Client: The target is a phage head-tail connector protein from Virgibacillus.

Target sequence: MEVTEVKNILNNQNIDEGYLSTAIPLFIDYANNYCNQSYEANELPGGVKVFVAKACEYNMQKVGLKSFRMGEVSYSYETDFPKTLKDYLKPYRRVGFN

Starting antibody Fv: VH: QVQLQESGAEVMKPGASVKISCKATGYTFTEYDIEWMKQRPGGGLEYIGEIITHVSLTYYNEKFKGKATFTADTSSNTAYMQLSSLTSEDSAVYYCARSFSKADYWGQGTTLTVSS VL: DIELTQSPATLSVTPGDSVSLSCRASQSITNYLHWYQQKSHEPPRLLIKYVSKLMSGIPSRFSGSGSGTDFTLSINSVETEDFGMYFCGQSLLLPSTFGGGTKLEIK

Computed backbone of the complex, before any changes:
């Protein structure tokens, strides 16, 4: 999933690309863990893509700067999303012995 | 085997509406999107839009907003496209396709002829 | 919208020839480029996903290359079953778009 893809889904070209480059892989990993799946970053179902894009947006608006060190900027990353976001992931959840 | 079975050919009058069905078998319907494409004589393919089947979230190419409407019935594993206010410009073959970031398996196509 | 330009419009060849088909994007699509084959009276069939990944059951005489804006489908030693239309399609940005196609026909 590319930075430009997230901006396109959200219809928002003003999101910091450095932030998205870090957040996208983290929220793909979140979705894979939540679903017990191993989706590749460039081959995601539509519901996972929408989740990742909206999670990036939610996290940016909800949380601030995590740390500031030697000119580096980092964000705090949410690990507990609203039900309305997690509903995009529901059908991808693998049922069985997890 | 993954299969998408579309409804049969349609002959319609201008101003009418038509509903094309796409029944999916051989995979879990809610795990994939359904895309819709138009192909006119001369062979060019146009993306109409897509539906995320488990939440019925739709995206329409701006060119087809107001023309096409997508629905999905997860109990029957069937996606639908309705085309409204038909004109001769809507005469084409319409495909549904299963999507996982890209269209992989396509239906056989539905030929629509709009004639006065 | 991302425009995909395919060239040439038509390739007339003899079975056994090797050919290359071009697809050019109006902006970078990284590797989100796919190739489809469509024979007469059939739906398109996905041949190659993500530039170079052959779909299961596709003969090894087909290959894809490129990145960014320039992409190539190659067929080594064309067989009679290969004649038909070839489309490129991009899946990076909505709306998804297709090239105008290249017709591969017998000389």
């Amino acid at each position: 999933m590319e930075v430009t893809e997230v901006k396109n889904i959200l219809n928002n070209q003003n999101i910091d690309e450095g932030y998205l480059s870090t957040a996208i892989p983290l929220f793909i990993d979140y979705a894979n863990n939540y679903c017990n799946q191993s989706y590749e970053a460039n081959e995601l179902p539509g519901g996972v893509k929408v989740f990742v894009a909206k999670a990036c947006e939610y996290n940016m608006q909800k949380v601030g700067l995590k740390s500031f060190r030697m000119g580096e900027v980092s964000y705090s990353y949410e690990t507990d999303f609203p039900k309305t976001l997690k509903d995009y992931l529901k059908p991808y959840r693998r049922v069985g012995f997890n | 085997q993954v299969q998408l079975q579309e409804s049969g050919a349609e002959v319609m009058k201008p101003g009418a509406s038509v509903k094309i069905s796409c029944k999916a078998t051989g995979y879990t319907f809610t795990e994939y999107d359904i895309e819709w494409m138009k192909q006119r004589p001369g062979g060019g393919l146009e993306y109409i839009g897509e539906i995320i089947t488990h939440v019925s979230l739709t995206y329409y190419n701006e060119k087809f907003k107001g023309k096409a409407t997508f629905t999905a019935d997860t109990s029957s594993n069937t996606a639908y496209m309705q085309l409204s206010s038909l004109t001769s410009e809507d005469s084409a073959v319409y495909y549904c396709a299963r999507s996982f970031s890209k269209a992989d398996y396509w239906g056989q196509g539905t030929t629509l002829t709009v004639s006065s | 919208d991302i425009e995909l330009t395919q060239s040439p419009a038509t390739l007339s060849v003899t079975p056994g020839d090797s050919v290359s088909l071009s697809c050019r994007a109006s902006q970078s699509i990284t590797n989100y480029l796919h190739w489809y084959q469509q024979k007469s009276h059939e739906p398109p069939r996905l041949l190659i996903k993500y530039v170079s990944k052959l779909m299961s059951g596709i003969p090894s005489r087909f290959s894809g290359s490129g990145s960014g804006t320039d992409f190539t489908l190659s067929i080594n030693s064309v067989e009679t079953e290969d004649f038909g239309m070839y489309f490129c399609g991009q899946s990076l940005l909505l709306p998804s778009t297709f090239g105008g196609g290249t017709k591969l026909e017998i000389k």

Consultant: Every structure and outcome here is a computed prediction, and none comes from a measurement.

Client: Numbering each chain sequentially, would light Lys49 to Leu with light Tyr50 to Phe hurt the binder's grip?

Consultant: Yes, predicted binding is much weaker. Light Lys49, in the framework, forms a salt bridge with target Glu43. Light Tyr50, in CDR-L2, rests against target Asn42 and Glu43 and hydrogen bonds to the Asn42 backbone. The variant has no reliable pose. Removing the charge and hydroxyl probably costs both polar links, though their effects cannot be separated. The starting design remains the running best.

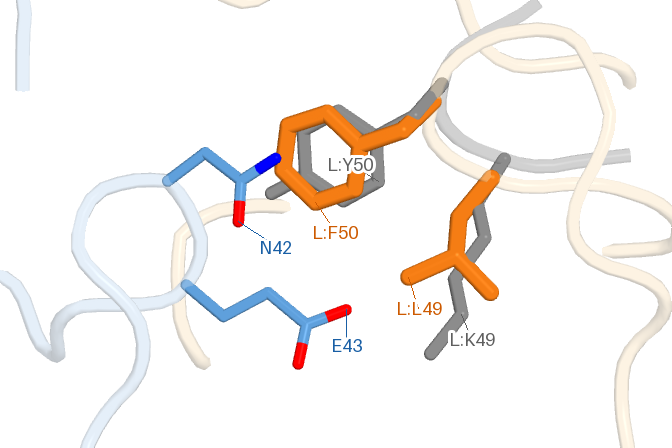
Light Lys49 to Leu and Tyr50 to Phe near target Asn42 and Glu43, with old side chains gray, new ones orange and target residues blue. Throughout, dashed lines are the polar contacts of just the one model drawn; some don't hold up in repeat predictions, and the text doesn't count them.

Client: Verdict on heavy Phe100 to Tyr?

Consultant: Strongly detrimental, by prediction. This CDR-H3 ring nestles against target Tyr39, Glu43, Leu44 and Pro45, and with tyrosine the complex becomes uncertain. Only a hydroxyl is added, which suggests the site lacks either room or a partner for it.

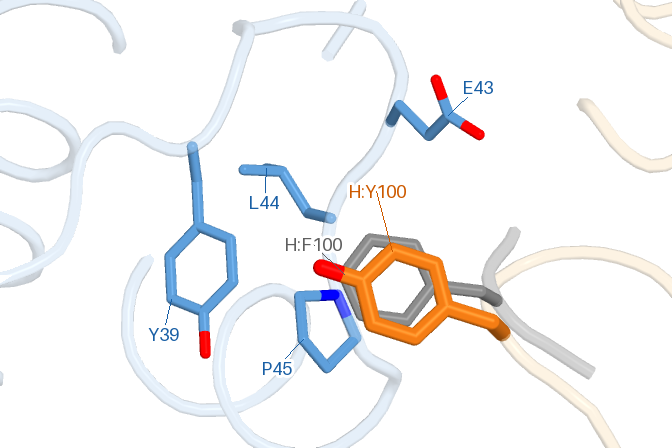
Heavy Phe100 to Tyr beside target Tyr39, Glu43, Leu44 and Pro45.

Client: With heavy Asp33 to Tyr and light Tyr50 to Asn, does the binder hold on as well as before?

Consultant: No, it is expected to hold far less well. Heavy Asp33, in CDR-H1, hydrogen bonds to the backbone of target Gly46, as light Tyr50 does to target Asn42. No dependable arrangement emerges for the variant. A bulky ring might crowd the first site and a short amide fall short of the second, but either could be responsible.

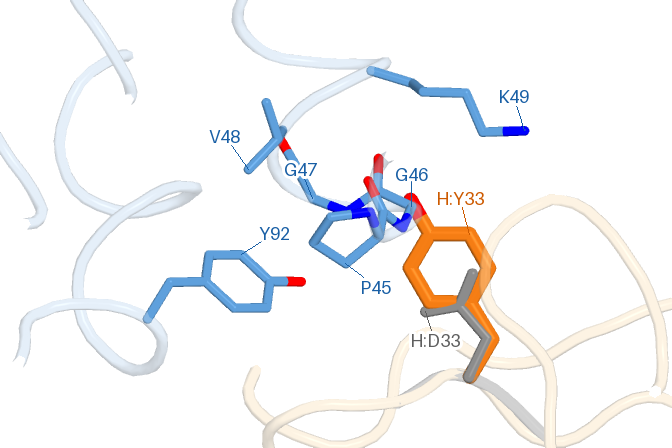
Heavy Asp33 to Tyr, overlaid on the earlier pose, near target Pro45, Gly46, Gly47 and Tyr92.

Client: Does light Leu94 to His leave binding intact?

Consultant: Yes, and predicted binding improves, so this becomes the running best. Both residues at this CDR-L3 position hydrogen bond through their backbone to target Asn8, so the contacts do not explain the gain.

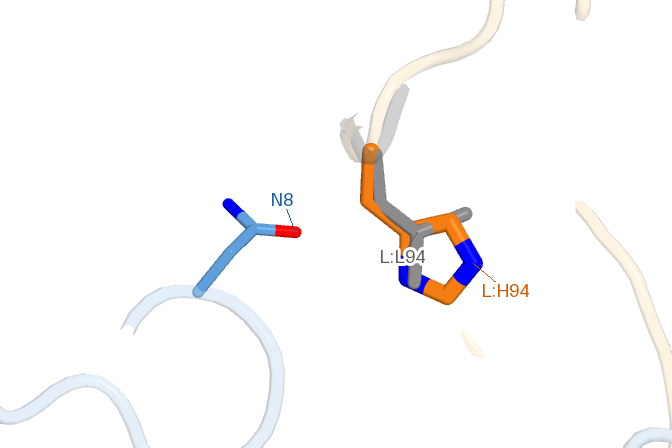
Light Leu94 to His beside target Asn8.

Client: Would heavy His54 to Ile hurt the grip?

Consultant: Yes, it should weaken binding greatly. Heavy His54, in CDR-H2, hydrogen bonds to the backbone of target Tyr88 and lies against that residue, Pro91 and Tyr92. The variant cannot be placed with confidence. Isoleucine offers neither a flat ring nor a hydrogen bonding side chain, and the site may need both.

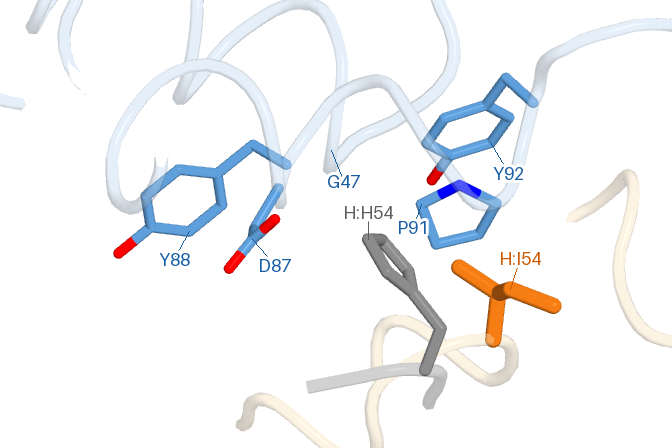
Heavy His54 to Ile near target Asp87, Tyr88, Pro91 and Tyr92.

Client: Verdict on light Leu92 to Ser?

Consultant: Highly detrimental in the model. This CDR-L3 leucine leans on target Glu2, and serine leaves the binding mode unresolved. Glutamate has a hydrocarbon stem that leucine can cover, and serine is probably too small to do so.

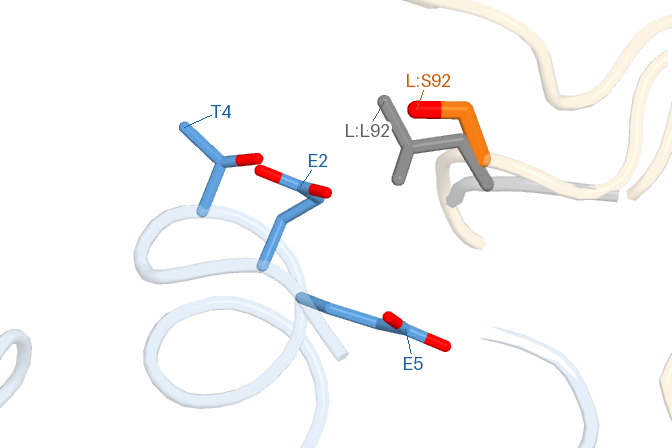
Light Leu92 to Ser, overlaid on the earlier pose, near target Glu2, Thr4 and Glu5.

Client: Does the light Leu92 to Tyr variant still hold onto the target as well?

Consultant: No, its predicted hold is far poorer. Leucine's contact with target Glu2 again gives way to an uncertain complex. Since a larger residue also suffers, shape seems to matter beyond simple bulk.

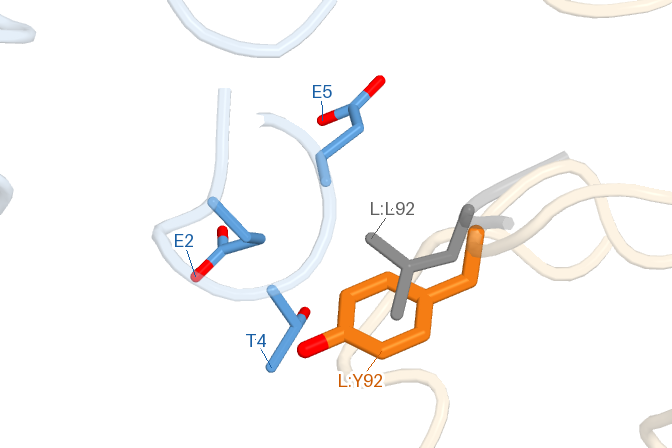
Light Leu92 to Tyr, overlaid on the earlier pose, near target Glu2, Thr4 and Glu5.

Client: Does light Leu93 to Gln leave binding intact?

Consultant: No, it severely impairs modelled binding. Light Leu93, also in CDR-L3, sits against target Thr4 and Asn8, while glutamine yields no trustworthy pose. Those neighbours are polar, but their carbon atoms may be better served by a nonpolar partner than by a flexible amide.

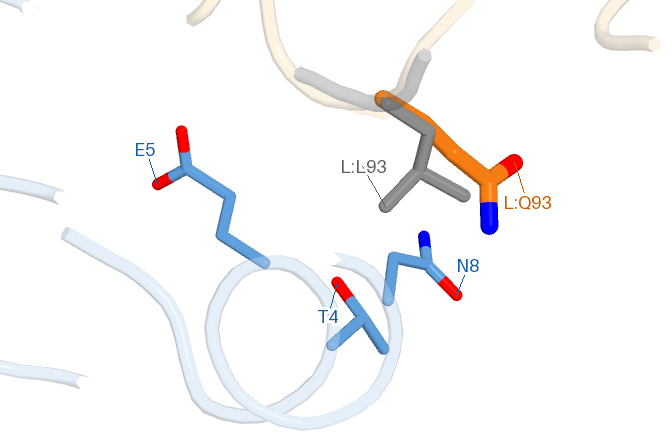
Light Leu93 to Gln beside target Thr4, Glu5 and Asn8.

Client: Would heavy Thr30 to Asn hurt the grip?

Consultant: No, binding should hold steady. Either residue at this CDR-H1 position only grazes target Pro91 and Tyr92. Heavy Glu31 gains contact with target Tyr92 without evident benefit, and the running best keeps threonine.

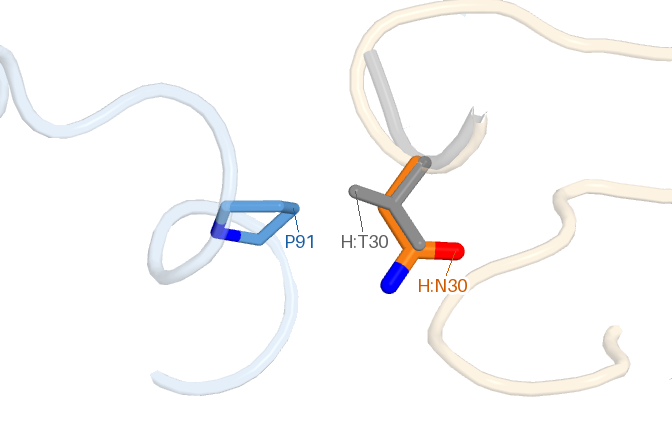
Heavy Thr30 to Asn beside target Pro91.

Client: Verdict on light Leu92 to Ala?

Consultant: Very detrimental, as computed. Alanine is nonpolar but probably too short to reach target Glu2 as leucine does, and the binder finds no convincing position. Together with serine and tyrosine, this points to a need for leucine's size and shape.

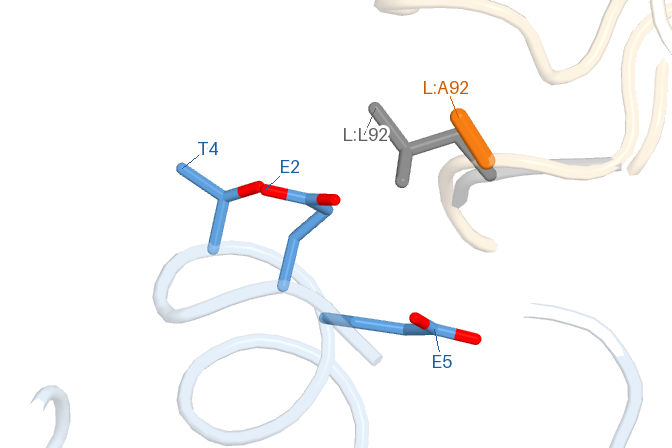
Light Leu92 to Ala, overlaid on the earlier pose, near target Glu2, Thr4 and Glu5.

Client: Does the heavy Leu57 to Tyr variant hold on as well as before?

Consultant: Yes, and it is predicted to hold even better. In CDR-H2, leucine touches target Val50. Tyrosine keeps that contact and also reaches target Tyr88, so the larger ring plausibly covers more of this hydrophobic patch. It joins light His94 in the running best.

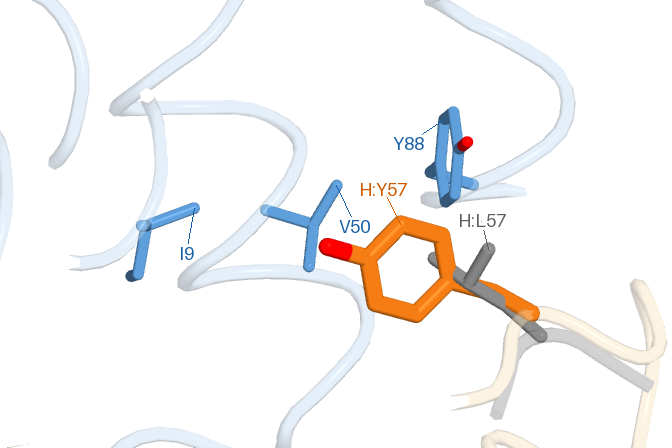
Heavy Leu57 to Tyr near target Ile9, Val50 and Tyr88.

Client: Does heavy Phe100 to Asn leave binding intact?

Consultant: No, expected binding falls sharply. Asparagine loses the ring's contact with target Tyr39 and only brushes Glu43, Leu44 and Pro45. Heavy Ser101 gains a hydrogen bond to the backbone of target Leu44, apparently too little to repay the lost packing.

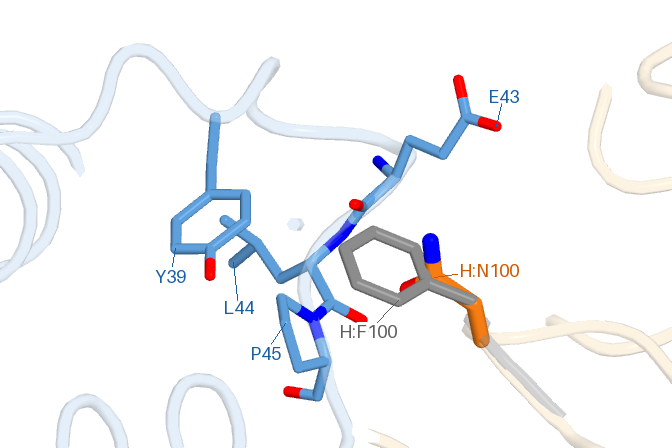
Heavy Phe100 to Asn beside target Tyr39, Glu43, Leu44 and Pro45.

Client: Would heavy Thr30 to Ile hurt the grip?

Consultant: No, predicted binding is about the same. In the running best, threonine now rests on target Pro91, and isoleucine does likewise. The position seems to tolerate both polar and nonpolar residues, and threonine stays.

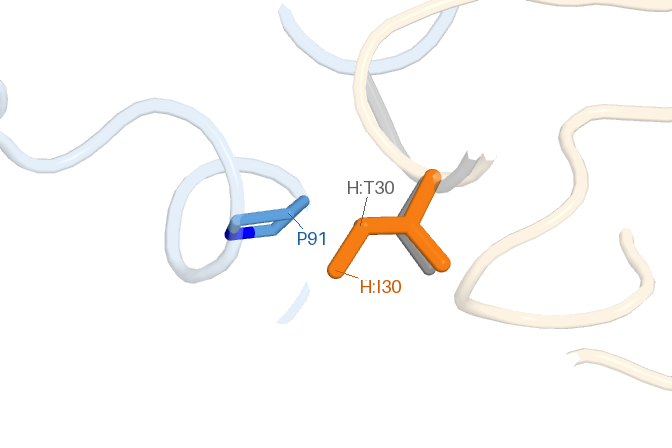
Heavy Thr30 to Ile beside target Pro91.

Client: Verdict on light Leu93 to Ile?

Consultant: Detrimental, according to the prediction. Isoleucine keeps the contact with target Asn8 but loses Thr4. It branches closer to the backbone than leucine, so nonpolar character appears insufficient without the matching shape.

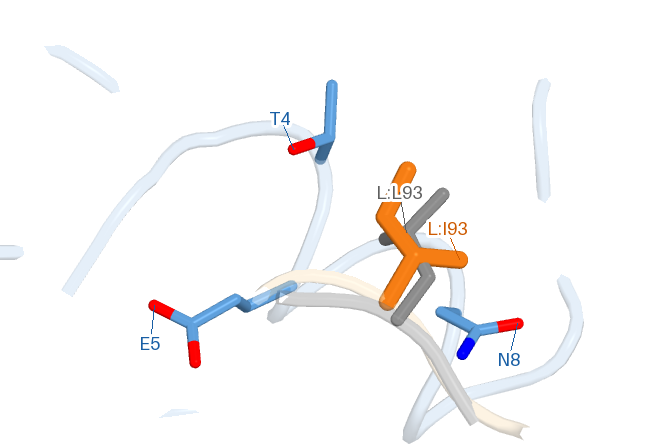
Light Leu93 to Ile beside target Thr4, Glu5 and Asn8.

Client: Does the heavy Phe100 to His variant still hold on as well?

Consultant: No, it is modelled to hold less well. Histidine retains target Pro45 but gives up Tyr39, Glu43 and Leu44, although heavy Ser101 again bonds to the target Leu44 backbone. With tyrosine and asparagine also faring poorly, the site seems to prefer a fully nonpolar ring.

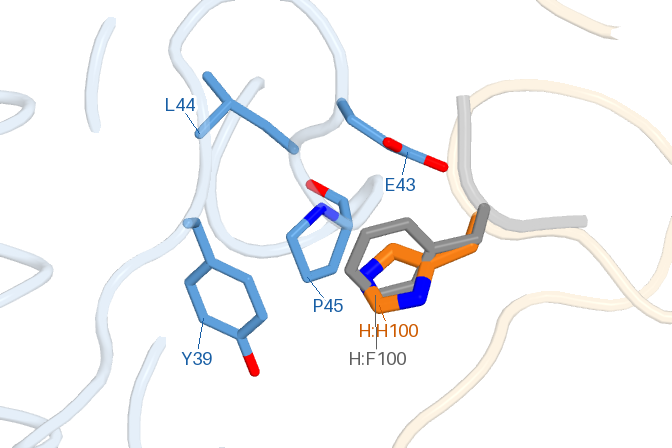
Heavy Phe100 to His beside target Tyr39, Glu43, Leu44 and Pro45.

Client: Do heavy Tyr57 to Ser and light Tyr50 to Met together leave binding intact?

Consultant: No, they badly impair predicted binding. Heavy Tyr57 covers target Val50 and Tyr88, while light Tyr50 touches target Glu43 and bonds to the Asn42 backbone. Without the two rings, the binder's placement is unclear. Lost aromatic packing is a likely cause, but neither substitution can be blamed alone. Both tyrosines stay.

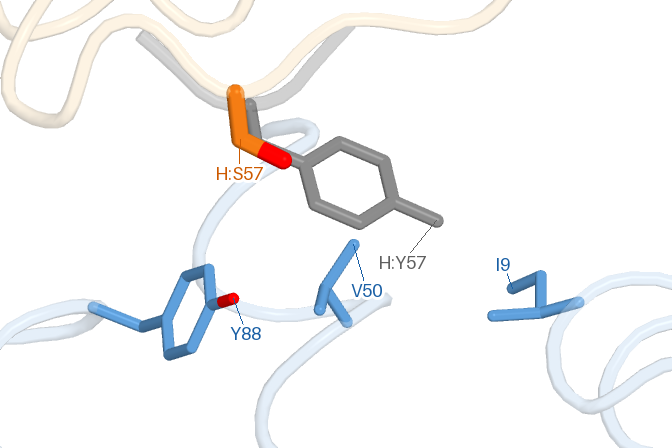
Heavy Tyr57 to Ser, overlaid on the earlier pose, near target Ile9, Val50 and Tyr88.

Client: Would heavy Glu31 to Arg with light Tyr32 to Arg hurt the grip?

Consultant: No, it is expected to improve it, and both enter the running best. In CDR-H1, heavy Glu31 has a salt bridge with target Arg94. Arginine instead hydrogen bonds to the backbones of target Pro91 and Arg93 and lies along Pro91 and Tyr92. In CDR-L1, light Tyr32 bonds to the backbone of target Met1 and touches Glu2 and Asn42. Arginine there keeps the Asn42 contact and forms salt bridges with target Glu2 and Glu5, a plausible match for this acidic patch.

Other contacts shift too. Light Thr30 meets target Glu2, light Leu93 meets target Glu5, and light Lys53 replaces heavy Lys102 as a salt bridge partner of target Glu43. Heavy Phe100 loses target Glu43, and heavy Asp33 loses its bond to target Gly46. The gain belongs to the pair, since neither arginine appears alone.

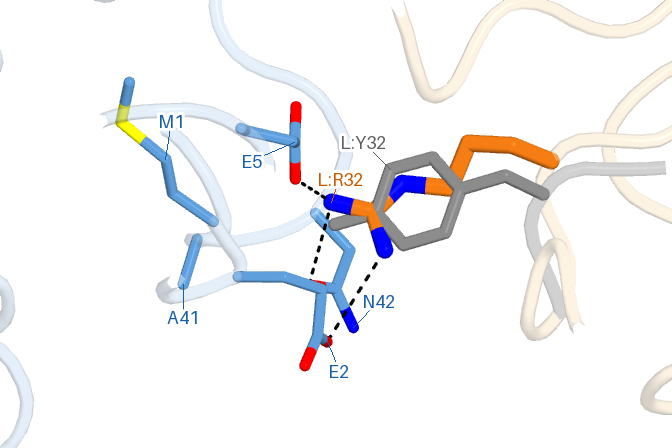
Light Tyr32 to Arg near target Met1, Glu2, Glu5 and Asn42.

Client: Verdict on heavy Asp33 to Glu?

Consultant: Beneficial in the prediction, and it is carried forward. In the running best, aspartate only skims target Gly46, Gly47 and Tyr92. Glutamate settles against Gly46 and restores the hydrogen bond to its backbone, probably because an extra methylene gives the same charge more reach. Heavy Ser101 also trades a hydrogen bond with target Lys49 for one to the Gly46 backbone.

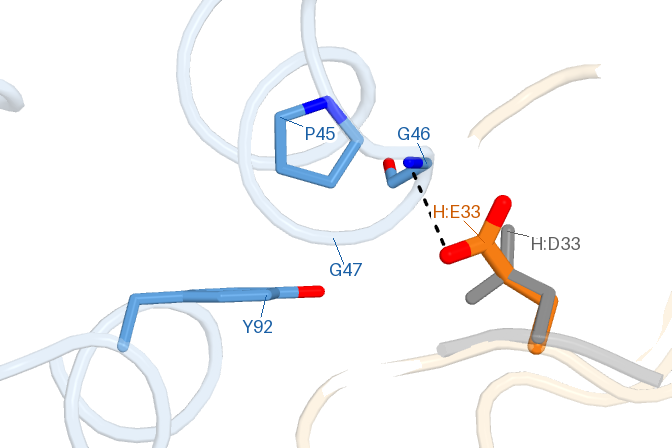
Heavy Asp33 to Glu near target Pro45, Gly46, Gly47 and Tyr92.

Client: Which design is best overall?

Consultant: The one combining heavy Glu31 to Arg, Asp33 to Glu and Leu57 to Tyr with light Tyr32 to Arg and Leu94 to His. Its predicted binding is far better than the starting design's, and its interface is modelled with confidence.

Final sequence: VH: QVQLQESGAEVMKPGASVKISCKATGYTFTRYEIEWMKQRPGGGLEYIGEIITHVSYTYYNEKFKGKATFTADTSSNTAYMQLSSLTSEDSAVYYCARSFSKADYWGQGTTLTVSS VL: DIELTQSPATLSVTPGDSVSLSCRASQSITNRLHWYQQKSHEPPRLLIKYVSKLMSGIPSRFSGSGSGTDFTLSINSVETEDFGMYFCGQSLLHPSTFGGGTKLEIK

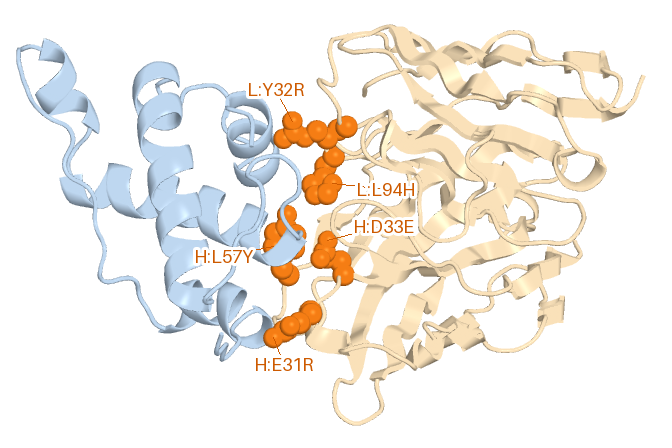
The whole final complex, with the target pale blue, the binder pale orange and side chains that differ from the start as orange spheres.

Client: What does this target want from a binder?

Consultant: The predictions favor closely fitted side chains. Heavy position 100 suits phenylalanine, against target Tyr39, Leu44 and Pro45. Heavy 57 suits tyrosine, spanning target Val50 and Tyr88. Light 92 and 93 suit leucines, against target Glu2, Thr4, Glu5 and Asn8.

They also favor polar groups that reach the target's backbone: heavy Glu33 at target Gly46, heavy His54 at target Asp87 and Tyr88, and heavy Arg31 at target Pro91 and Arg93. That arginine is supported only together with light Arg32, which brings positive charge to target Glu2 and Glu5. Histidine is preferred to leucine at light 94 for unclear reasons, while heavy 30 is tolerant.

The predictions argue against adding polarity at heavy 100, replacing heavy His54 with isoleucine, or reshaping either of the light leucines at 92 and 93. They also favor keeping light Tyr50 beside target Glu43, though less certainly, since every variant that removes it carries a second substitution.